Designing a minibinder against a Brevundimonas adhesin E-like protein

A phenylalanine on a target loop marks this site, meeting two of the binder's helices beside a sheet that carries more aromatic side chains. The target is a surface-adhesin protein E-like domain-containing protein from Brevundimonas, and the binder has 63 residues. All structures and outcomes here are computed predictions, and none has been measured.

Target sequence: MLAILLAAALQTTAPQPDDHDLVLSSVGRFAVFADRTSLERDGEMVTIRALQVVEPGFEAGGRAYAGGWSNWRFDCAARTGDRLDFASLAEDGTEGPATPDSTPPAPVSPGGDMGDLFDIACAGARSEAETVTSVTAAVSRGRALLAELDGPGPTD

Starting binder: SEADRAAAEFAIGLIALASYASDRPELERKAEAFRGSPTFQRYREHFPDAEEDLEKLVERFKR

Structure prediction before any mutation:
């Protein structure tokens, strides 16, 4: 009974888009893509999901992972950010259960992963920003970019 | 399953802690704190190689 209620309470009624609008936000430990199809605005508050892509070979419990989703809420006037939840993305595309994040909102410093994401969420992406239209494309492209940081040179 | 959930939470917990570590010493501090977390303890209950997994995966983020 309780598990059924929890599953129903967590189930969204929003349609799953066939395509995404994923904007490359930053590359470092992760290749981070902002999912603009997830963007919601309520006054000064903006929520947006970000996909964090990891290098191949990230395995735990016998399962390979491509990265994870973080669901962010930004206060565009106060310049604060709050990660609401996060969920794993398995190599096979399976999204794991959302894990709430109770960390309180914090100031967003200029630059870095959160600053770049804030700018996309609150001010919009730069016109030359790279975009992909699927999670699969984001994982593939993000891994190519990560390999460039560790490897001998650009591959594409 | 409980094991699959524990592994998924472990994986995303590592990604989450690495998101905010500005340098290697901070990453090491966050990883040590994670070792004491309920998320890691649940993972360890299901996976005997948990300490090795943690060390290997944290090392990937130090590059």
């Amino acid at each position: 009974m309780l598990a059924i209620l929890l599953a129903a309470a967590l189930q969204t009624t929003a349609p799953q888009p066939d395509d995404h609008d994923l904007v490359l936000s930053s590359v470092g430990r992760f290749a981070v893509f902002a999912d603009r199809t997830s963007l919601e605005r309520d006054g000064e508050m903006v929520t947006i999901r970000a996909l964090q892509v990891v290098e191949p070979g990230f395995e735990a419990g016998g399962r390979a992972y491509a990265g994870g989703w973080s669901n962010w809420r930004f206060d565009c006037a106060a310049r604060t950010g709050d990660r609401l939840d996060f969920a794993s993305l398995a190599e096979d595309g399976t999204e794991g259960p959302a894990t709430p994040d109770s960390t309180p909102p914090a100031p967003v410093s200029p630059g870095g992963d959160m600053g770049d994401l804030f700018d996309i969420a609150c001010a919009g992406a730069r016109s030359e920003a790279e975009t992909v239209t699927s999670v699969t494309a984001a994982v593939s492209r993000g891994r190519a970019l990560l390999a460039e940081l560790d490897g001998p040179g650009p591959t594409d | 399953s409980e094991a699959d959930r524990a592994a998924a939470e472990f994986a995303i917990g590592l990604i989450a802690l690495a998101s905010y570590a500005s340098d290697r010493p901070e990453l090491e501090r966050k990883a040590e704190a994670f070792r004491g977390s309920p998320t890691f303890q649940r993972y360890r209950e299901h996976f005997p190689d948990a300490e090795e997994d943690l060390e290997k995966l944290v090392e990937r983020f130090k590059r």

Each trial mutates the incumbent, the best binder so far, and is compared with it.

Trial 1. Q: What happens with Ala7 to Leu and Ala16 to Arg?
A: Predicted affinity falls sharply, and no reliable pose emerges. Both sit in helix 1, where Ala7 grazes the target's Tyr65 and Ala16 rests on its Phe86. A long arginine may crowd that ring, though the leucine could contribute.

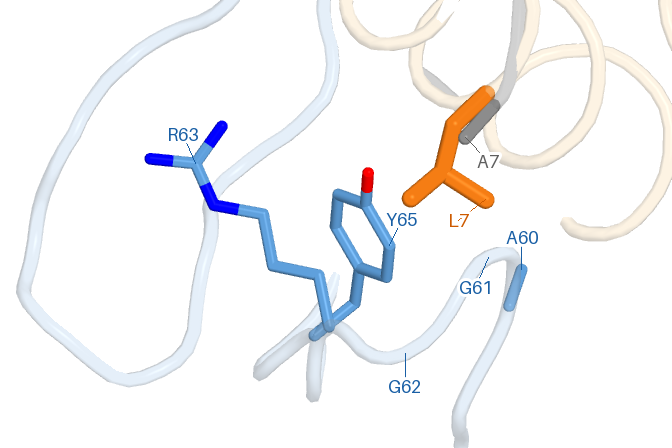
Ala7 to Leu, laid onto the earlier pose near the target's Ala60 and Tyr65, with the old side chain gray, the new one orange and target residues blue. Only one of the repeated predictions is pictured each time, with dashes for its possible hydrogen bonds; the text counts only contacts that most of the models share.

Trial 2. Q: How do Ala21 to Val and Arg60 to Gly fare?
A: The variant is a far poorer predicted binder, with no dependable placement. In the incumbent, loop residue Ala21 hydrogen-bonds through its backbone to the target's Arg29, and Arg60 in helix 4 bonds to the target's Glu55 and Pro56 backbone. Glycine cannot reach those partners and may loosen the helix.

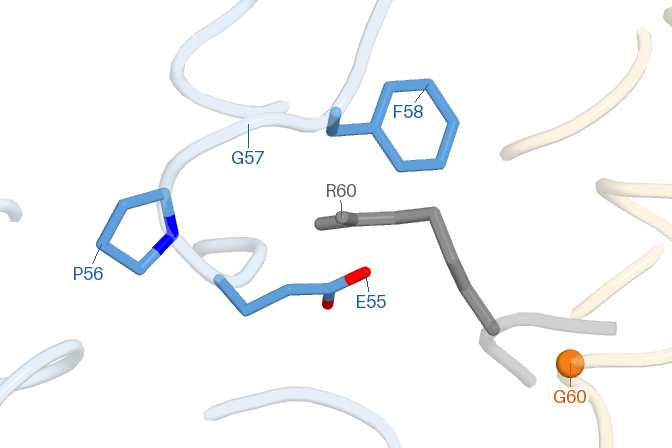
Arg60 to Gly beside the target's Glu55, Pro56, Gly57 and Phe58.

Trial 3. Q: What about Glu9 to Thr, Tyr43 to Lys and Phe61 to Trp?
A: Together they badly underperform in silico, leaving the pose uncertain. Glu9 only brushes the target, but Tyr43 in helix 3 lies on its Ala60 and bonds to its Gly61 backbone. Phe61 in helix 4 nestles among the target's Arg29, Phe30, Val54 and Phe58. Either aromatic replacement could disturb the fit.

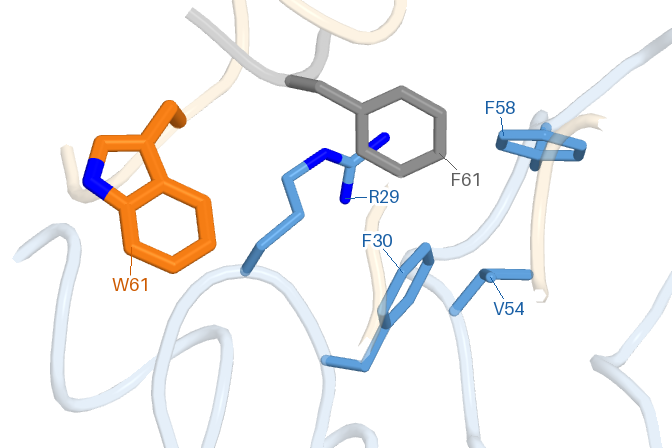
Phe61 to Trp among the target's Arg29, Phe30, Val54 and Phe58.

Trial 4. Q: And Phe61 to Trp paired with Ala18 to Gly?
A: Predicted affinity decreases. Trp61 still touches the target's Arg29 and Phe30, but loses Val54, Phe58 and the backbone bond to Arg29, suggesting an oversized ring. In helix 1, Gly18 keeps its own bond to the target's Arg29 but lacks the methyl that meets Phe30.

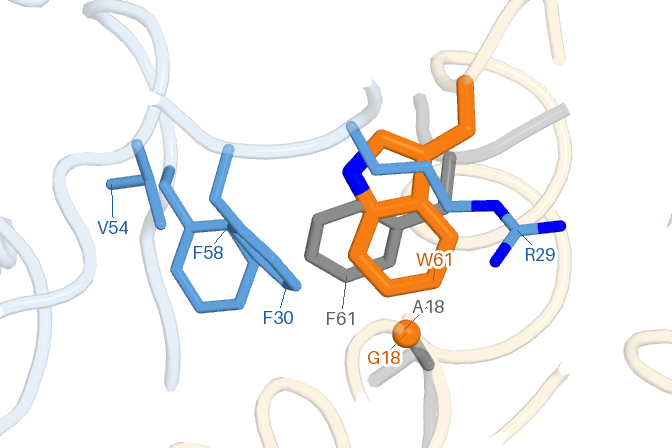
Phe61 to Trp and Ala18 to Gly near the target's Arg29, Phe30 and Phe58.

Trial 5. Q: What follows from Asp23 to Glu and Tyr43 to Lys?
A: Predicted affinity is much lower, and the binder finds no trustworthy pose. Loop residue Asp23 only skims the target's Arg29, and glutamate preserves its charge. Suspicion therefore leans toward Lys43, which offers no flat ring to the target's Ala60.

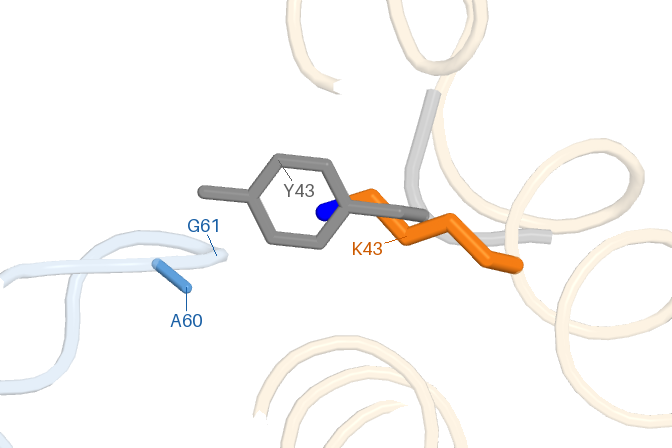
Tyr43 to Lys beside the target's Ala60 and Gly61.

Trial 6. Q: How do Ala16 to Pro and Tyr43 to Glu compare?
A: They underperform heavily in silico, without a settled pose. Proline lacks a backbone NH and could kink helix 1 where it meets the target's Phe86. Glu43 meanwhile puts a charge where tyrosine covers the target's nonpolar Ala60.

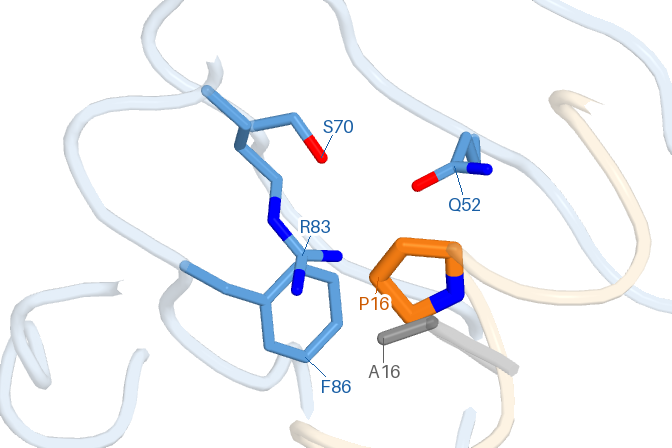
Ala16 to Pro near the target's Gln52, Arg83 and Phe86.

Trial 7. Q: What comes of Leu14 to Glu and Phe61 to Arg?
A: The result is a much poorer predicted binder. Glu14 in helix 1 still touches the target's Phe58, while Arg61 leaves its nonpolar partners and hardly reaches the target's Arg29. The binder's Arg60 also ends up near that like-charged arginine. Charges probably suit this greasy patch poorly.

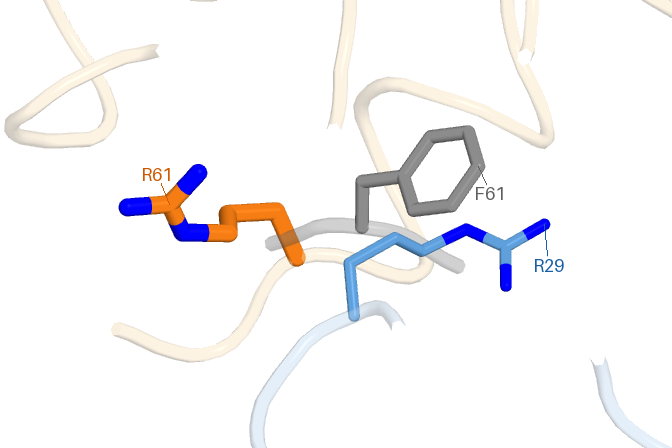
Phe61 to Arg near the target's Arg29, with the old binder laid onto the new pose.

Trial 8. Q: What do Glu9 to Pro, Ile12 to Arg and Arg60 to Met do?
A: Predicted affinity drops steeply, and no convincing complex forms. Ile12 in helix 1 lies against the target's Gly68, Phe86, Ala87 and Ser88, where arginine may not fit. Pro9 could distort the same helix, and Met60 cannot make arginine's hydrogen bonds.

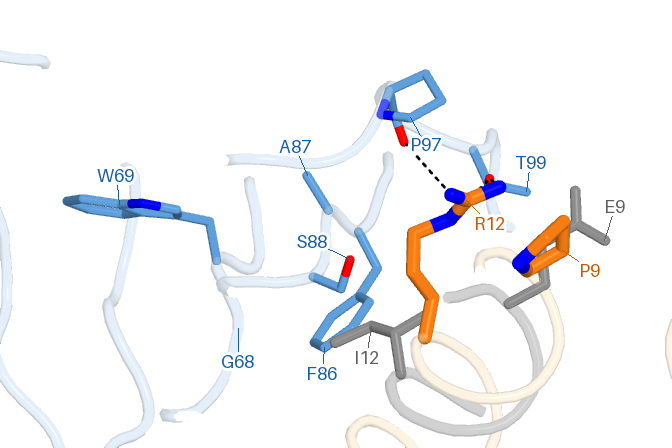
Ile12 to Arg and Glu9 to Pro near the target's Gly68, Phe86, Ser88 and Thr99.

Trial 9. Q: How about Ser19 to Leu, Ala21 to Gln and Phe61 to Asn?
A: This variant greatly underperforms in silico and cannot be placed reliably. Leucine lacks the hydroxyl that links Ser19, in helix 1, to the target's Gln52. Gln21 adds bulk near the target's Arg29, and Asn61 replaces a well-packed ring with a polar amide. Any could be responsible.

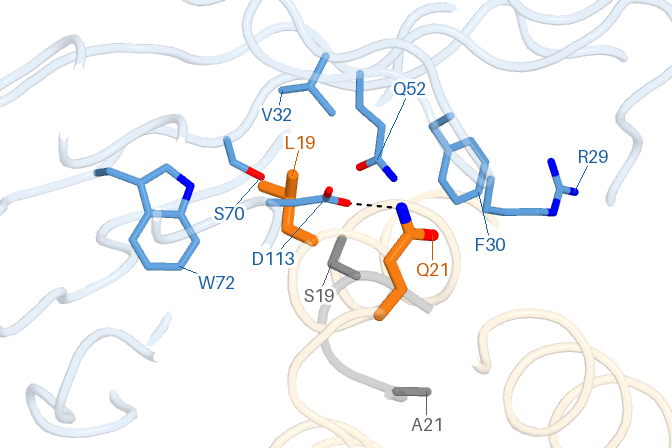
Ser19 to Leu and Ala21 to Gln near the target's Arg29, Phe30 and Gln52.

Trial 10. Q: What happens with Glu9 to Tyr, Phe10 to Gln and Ala11 to Leu?
A: Predicted affinity is far lower, and the pose is unresolved. In helix 1, Phe10 covers the target's Ala60 and Ala11 sits against its Tyr65. Glutamine gives up that ring and leucine may crowd the tyrosine, while Tyr9 alters only a marginal contact.

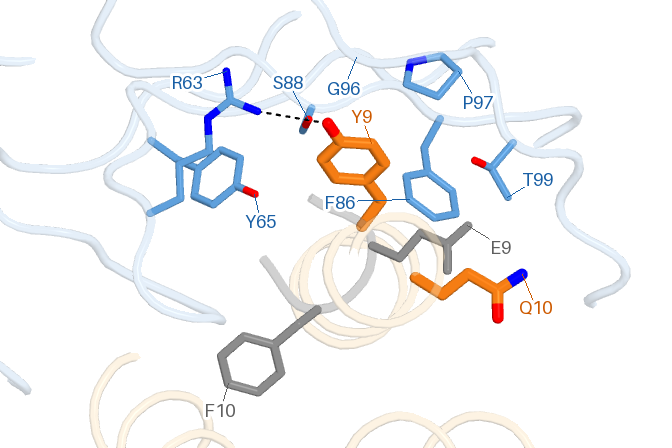
Glu9 to Tyr and Phe10 to Gln near the target's Tyr65, Pro97 and Thr99.

Trial 11. Q: What follows from Ile12 to Gly and Thr39 to Ile?
A: Predicted affinity increases greatly. Gly12 only grazes the target's Phe86 to Ser88, while Ile39 in helix 3 meets Phe86, where threonine has no lasting contact. The binder's Ala8 gains a backbone bond to the target's Ser88. Less bulk may let helix 1 settle as isoleucine covers the ring, but neither mutation is tested alone. Both enter the incumbent.

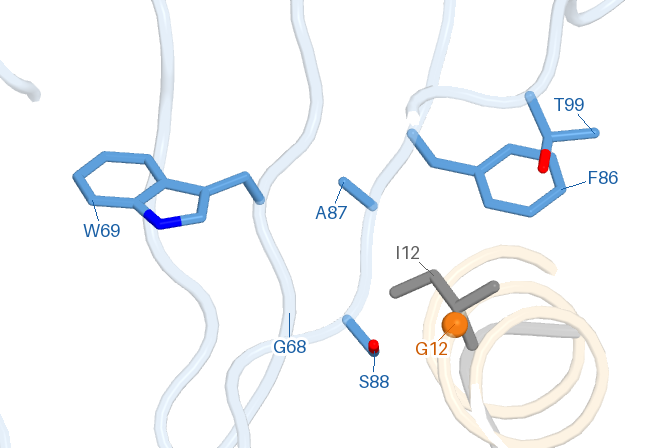
Ile12 to Gly beside the target's Gly68, Phe86, Ala87 and Ser88.

Trial 12. Q: How do Glu9 to Thr, Leu14 to Val and Phe61 to Leu fare?
A: Predicted affinity is essentially unchanged, so the incumbent stays. Thr9 settles on the target's Thr99, and Val14 retains its Phe58. Leu61 keeps the phenylalanine's packing on the target's Arg29, Phe30 and Phe58, suggesting that an aromatic ring is optional here.

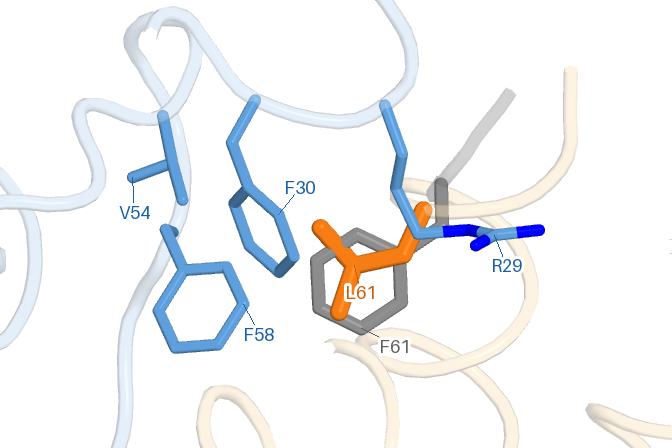
Phe61 to Leu among the target's Arg29, Phe30, Val54 and Phe58.

Trial 13. Q: And Phe61 to Leu with Tyr20 to Ser and Lys56 to Arg?
A: This is a better predicted binder, and all three mutations are kept. Arg56 in helix 4 reaches the target's Glu59 backbone, which lysine does not hold. Ser20 gives up packing on the target's Trp72, Asp113 and Met114, while nearby Ala16 gains the target's Arg83. Leu61 behaves as in trial 12, hinting that the gain involves the other mutations.

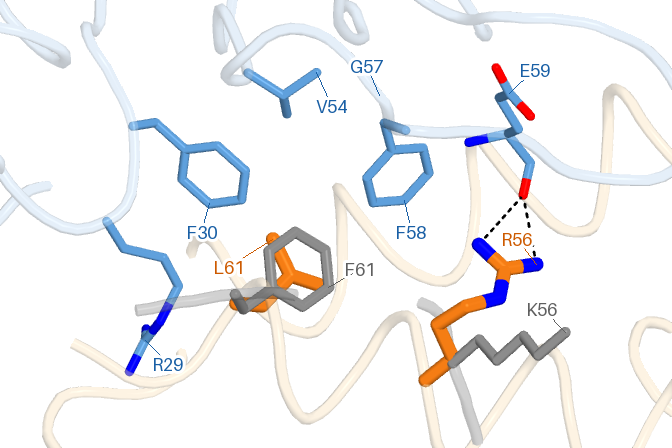
Phe61 to Leu and Lys56 to Arg near the target's Arg29, Phe58 and Glu59.

Trial 14. Q: What do Leu17 to Pro and Asp23 to Ser do?
A: The variant underperforms in silico. Before and after, position 17 merely brushes the target's Arg83 and position 23 its Arg29, so these contacts explain little. Proline may strain helix 1, and the binder's Tyr43 also slips off the target's Ala60.

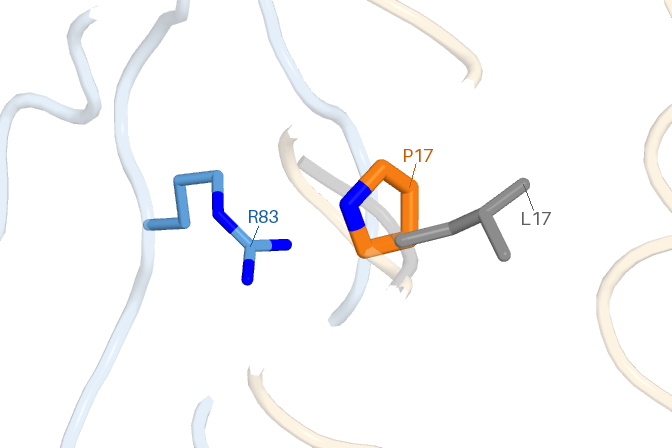
Leu17 to Pro beside the target's Arg83.

Trial 15. Q: What about Glu9 to Leu and Ala16 to Leu?
A: Predicted affinity is lower. Leu9 picks up the target's Pro97. Leu16 still lies on the target's Arg83 and Phe86 but loses the backbone bond to Arg83, and the binder's Ser19 leaves the target's Phe30 and Gln52. Extra bulk may shift the end of helix 1.

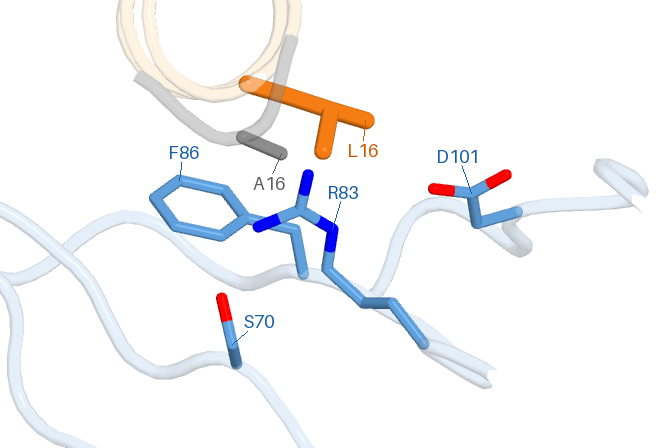
Ala16 to Leu near the target's Arg83 and Phe86.

Trial 16. Q: How do Ala16 to Lys, Leu57 to Val and Arg63 to Ser compare?
A: They make a poorer predicted binder. Lys16 gains a salt bridge to the target's Asp101 but loses the backbone bond to its Arg83, and Ile39 comes off the target's Phe86. Val57 in helix 4 retains the target's Phe58. At the binder's tail, Ser63 forfeits salt bridges to the target's Glu55 and Asp150, a plausible further cost.

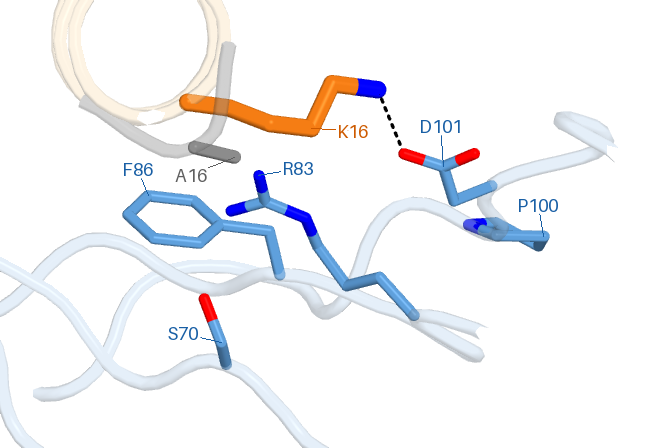
Ala16 to Lys near the target's Arg83, Phe86 and Asp101.

Trial 17. Q: What comes of Ala7 to Glu and Arg63 to Lys?
A: Predicted affinity holds about level, and neither is kept. Glu7 forms a salt bridge with the target's own Arg63 and hydrogen bonds to its Gly62 and Tyr65. Lys63 preserves the bridges to the target's Glu55 and Asp150. The gains may be offset as Ala8 loses its bond to the target's Tyr65 and Tyr43 leaves the target's Ala60.

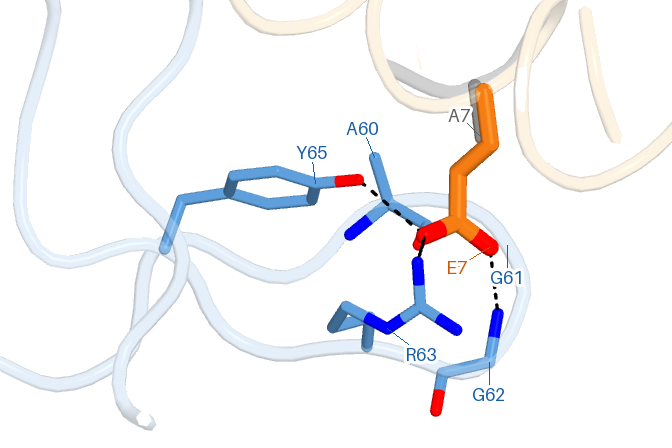
Ala7 to Glu near the target's Gly62, Arg63 and Tyr65.

Trial 18. Q: What happens with Ala8 to Gly and Gly12 to Ala?
A: The variant performs much like the incumbent in silico and does not replace it. Gly8 keeps the backbone bond to the target's Tyr65, which needs no side chain. Ala12 rests on the target's Phe86, Ala87 and Ser88, so a methyl seems to fit.

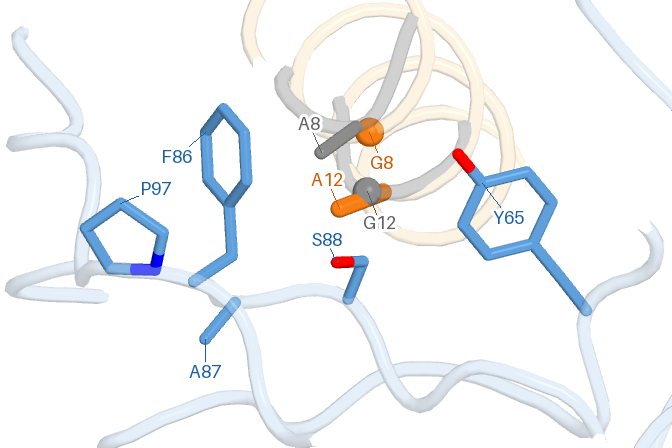
Gly12 to Ala and Ala8 to Gly near the target's Tyr65, Phe86 and Ser88.

The best design is that of trial 13, a far better predicted binder than the start, with a confidently modelled interface. It carries Ile12 to Gly, Tyr20 to Ser, Thr39 to Ile, Lys56 to Arg and Phe61 to Leu.

Final binder: SEADRAAAEFAGGLIALASSASDRPELERKAEAFRGSPIFQRYREHFPDAEEDLERLVERLKR

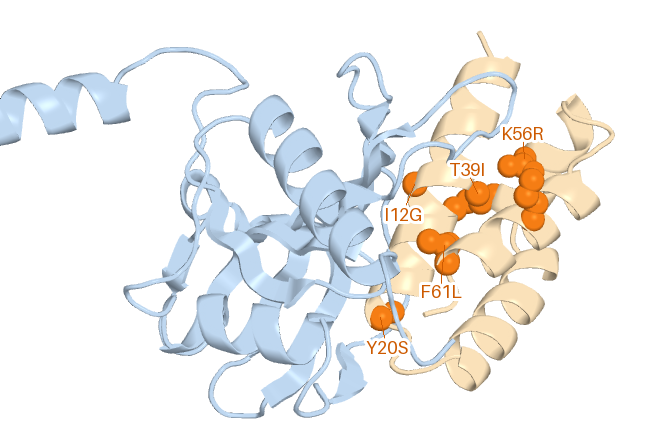
The final complex, with the target pale blue, the binder pale orange and side chains that differ from the start as orange spheres.

What does this target want? Although every mutation is tested in combination, the predictions favor a nonpolar center, with the binder's Ile15, Leu57 and Leu61 (or Phe61) gathered around the target's Phe30 and Phe58. They favor small side chains along helix 1: glycine or alanine at 12, alanine at 11, 16 and 18, and serine at 19. The binder's Ile39 covers the target's Phe86, while Phe10 and Tyr43 cover its Ala60.

At the rim, the predictions favor arginines at binder positions 56 and 60 to reach the target's loop backbone, and arginine or lysine at 63 to meet its Glu55 and Asp150. They disfavor variants with bulk at binder positions 12 or 16, charge at 43, tryptophan or a polar side chain at 61, or proline in helix 1.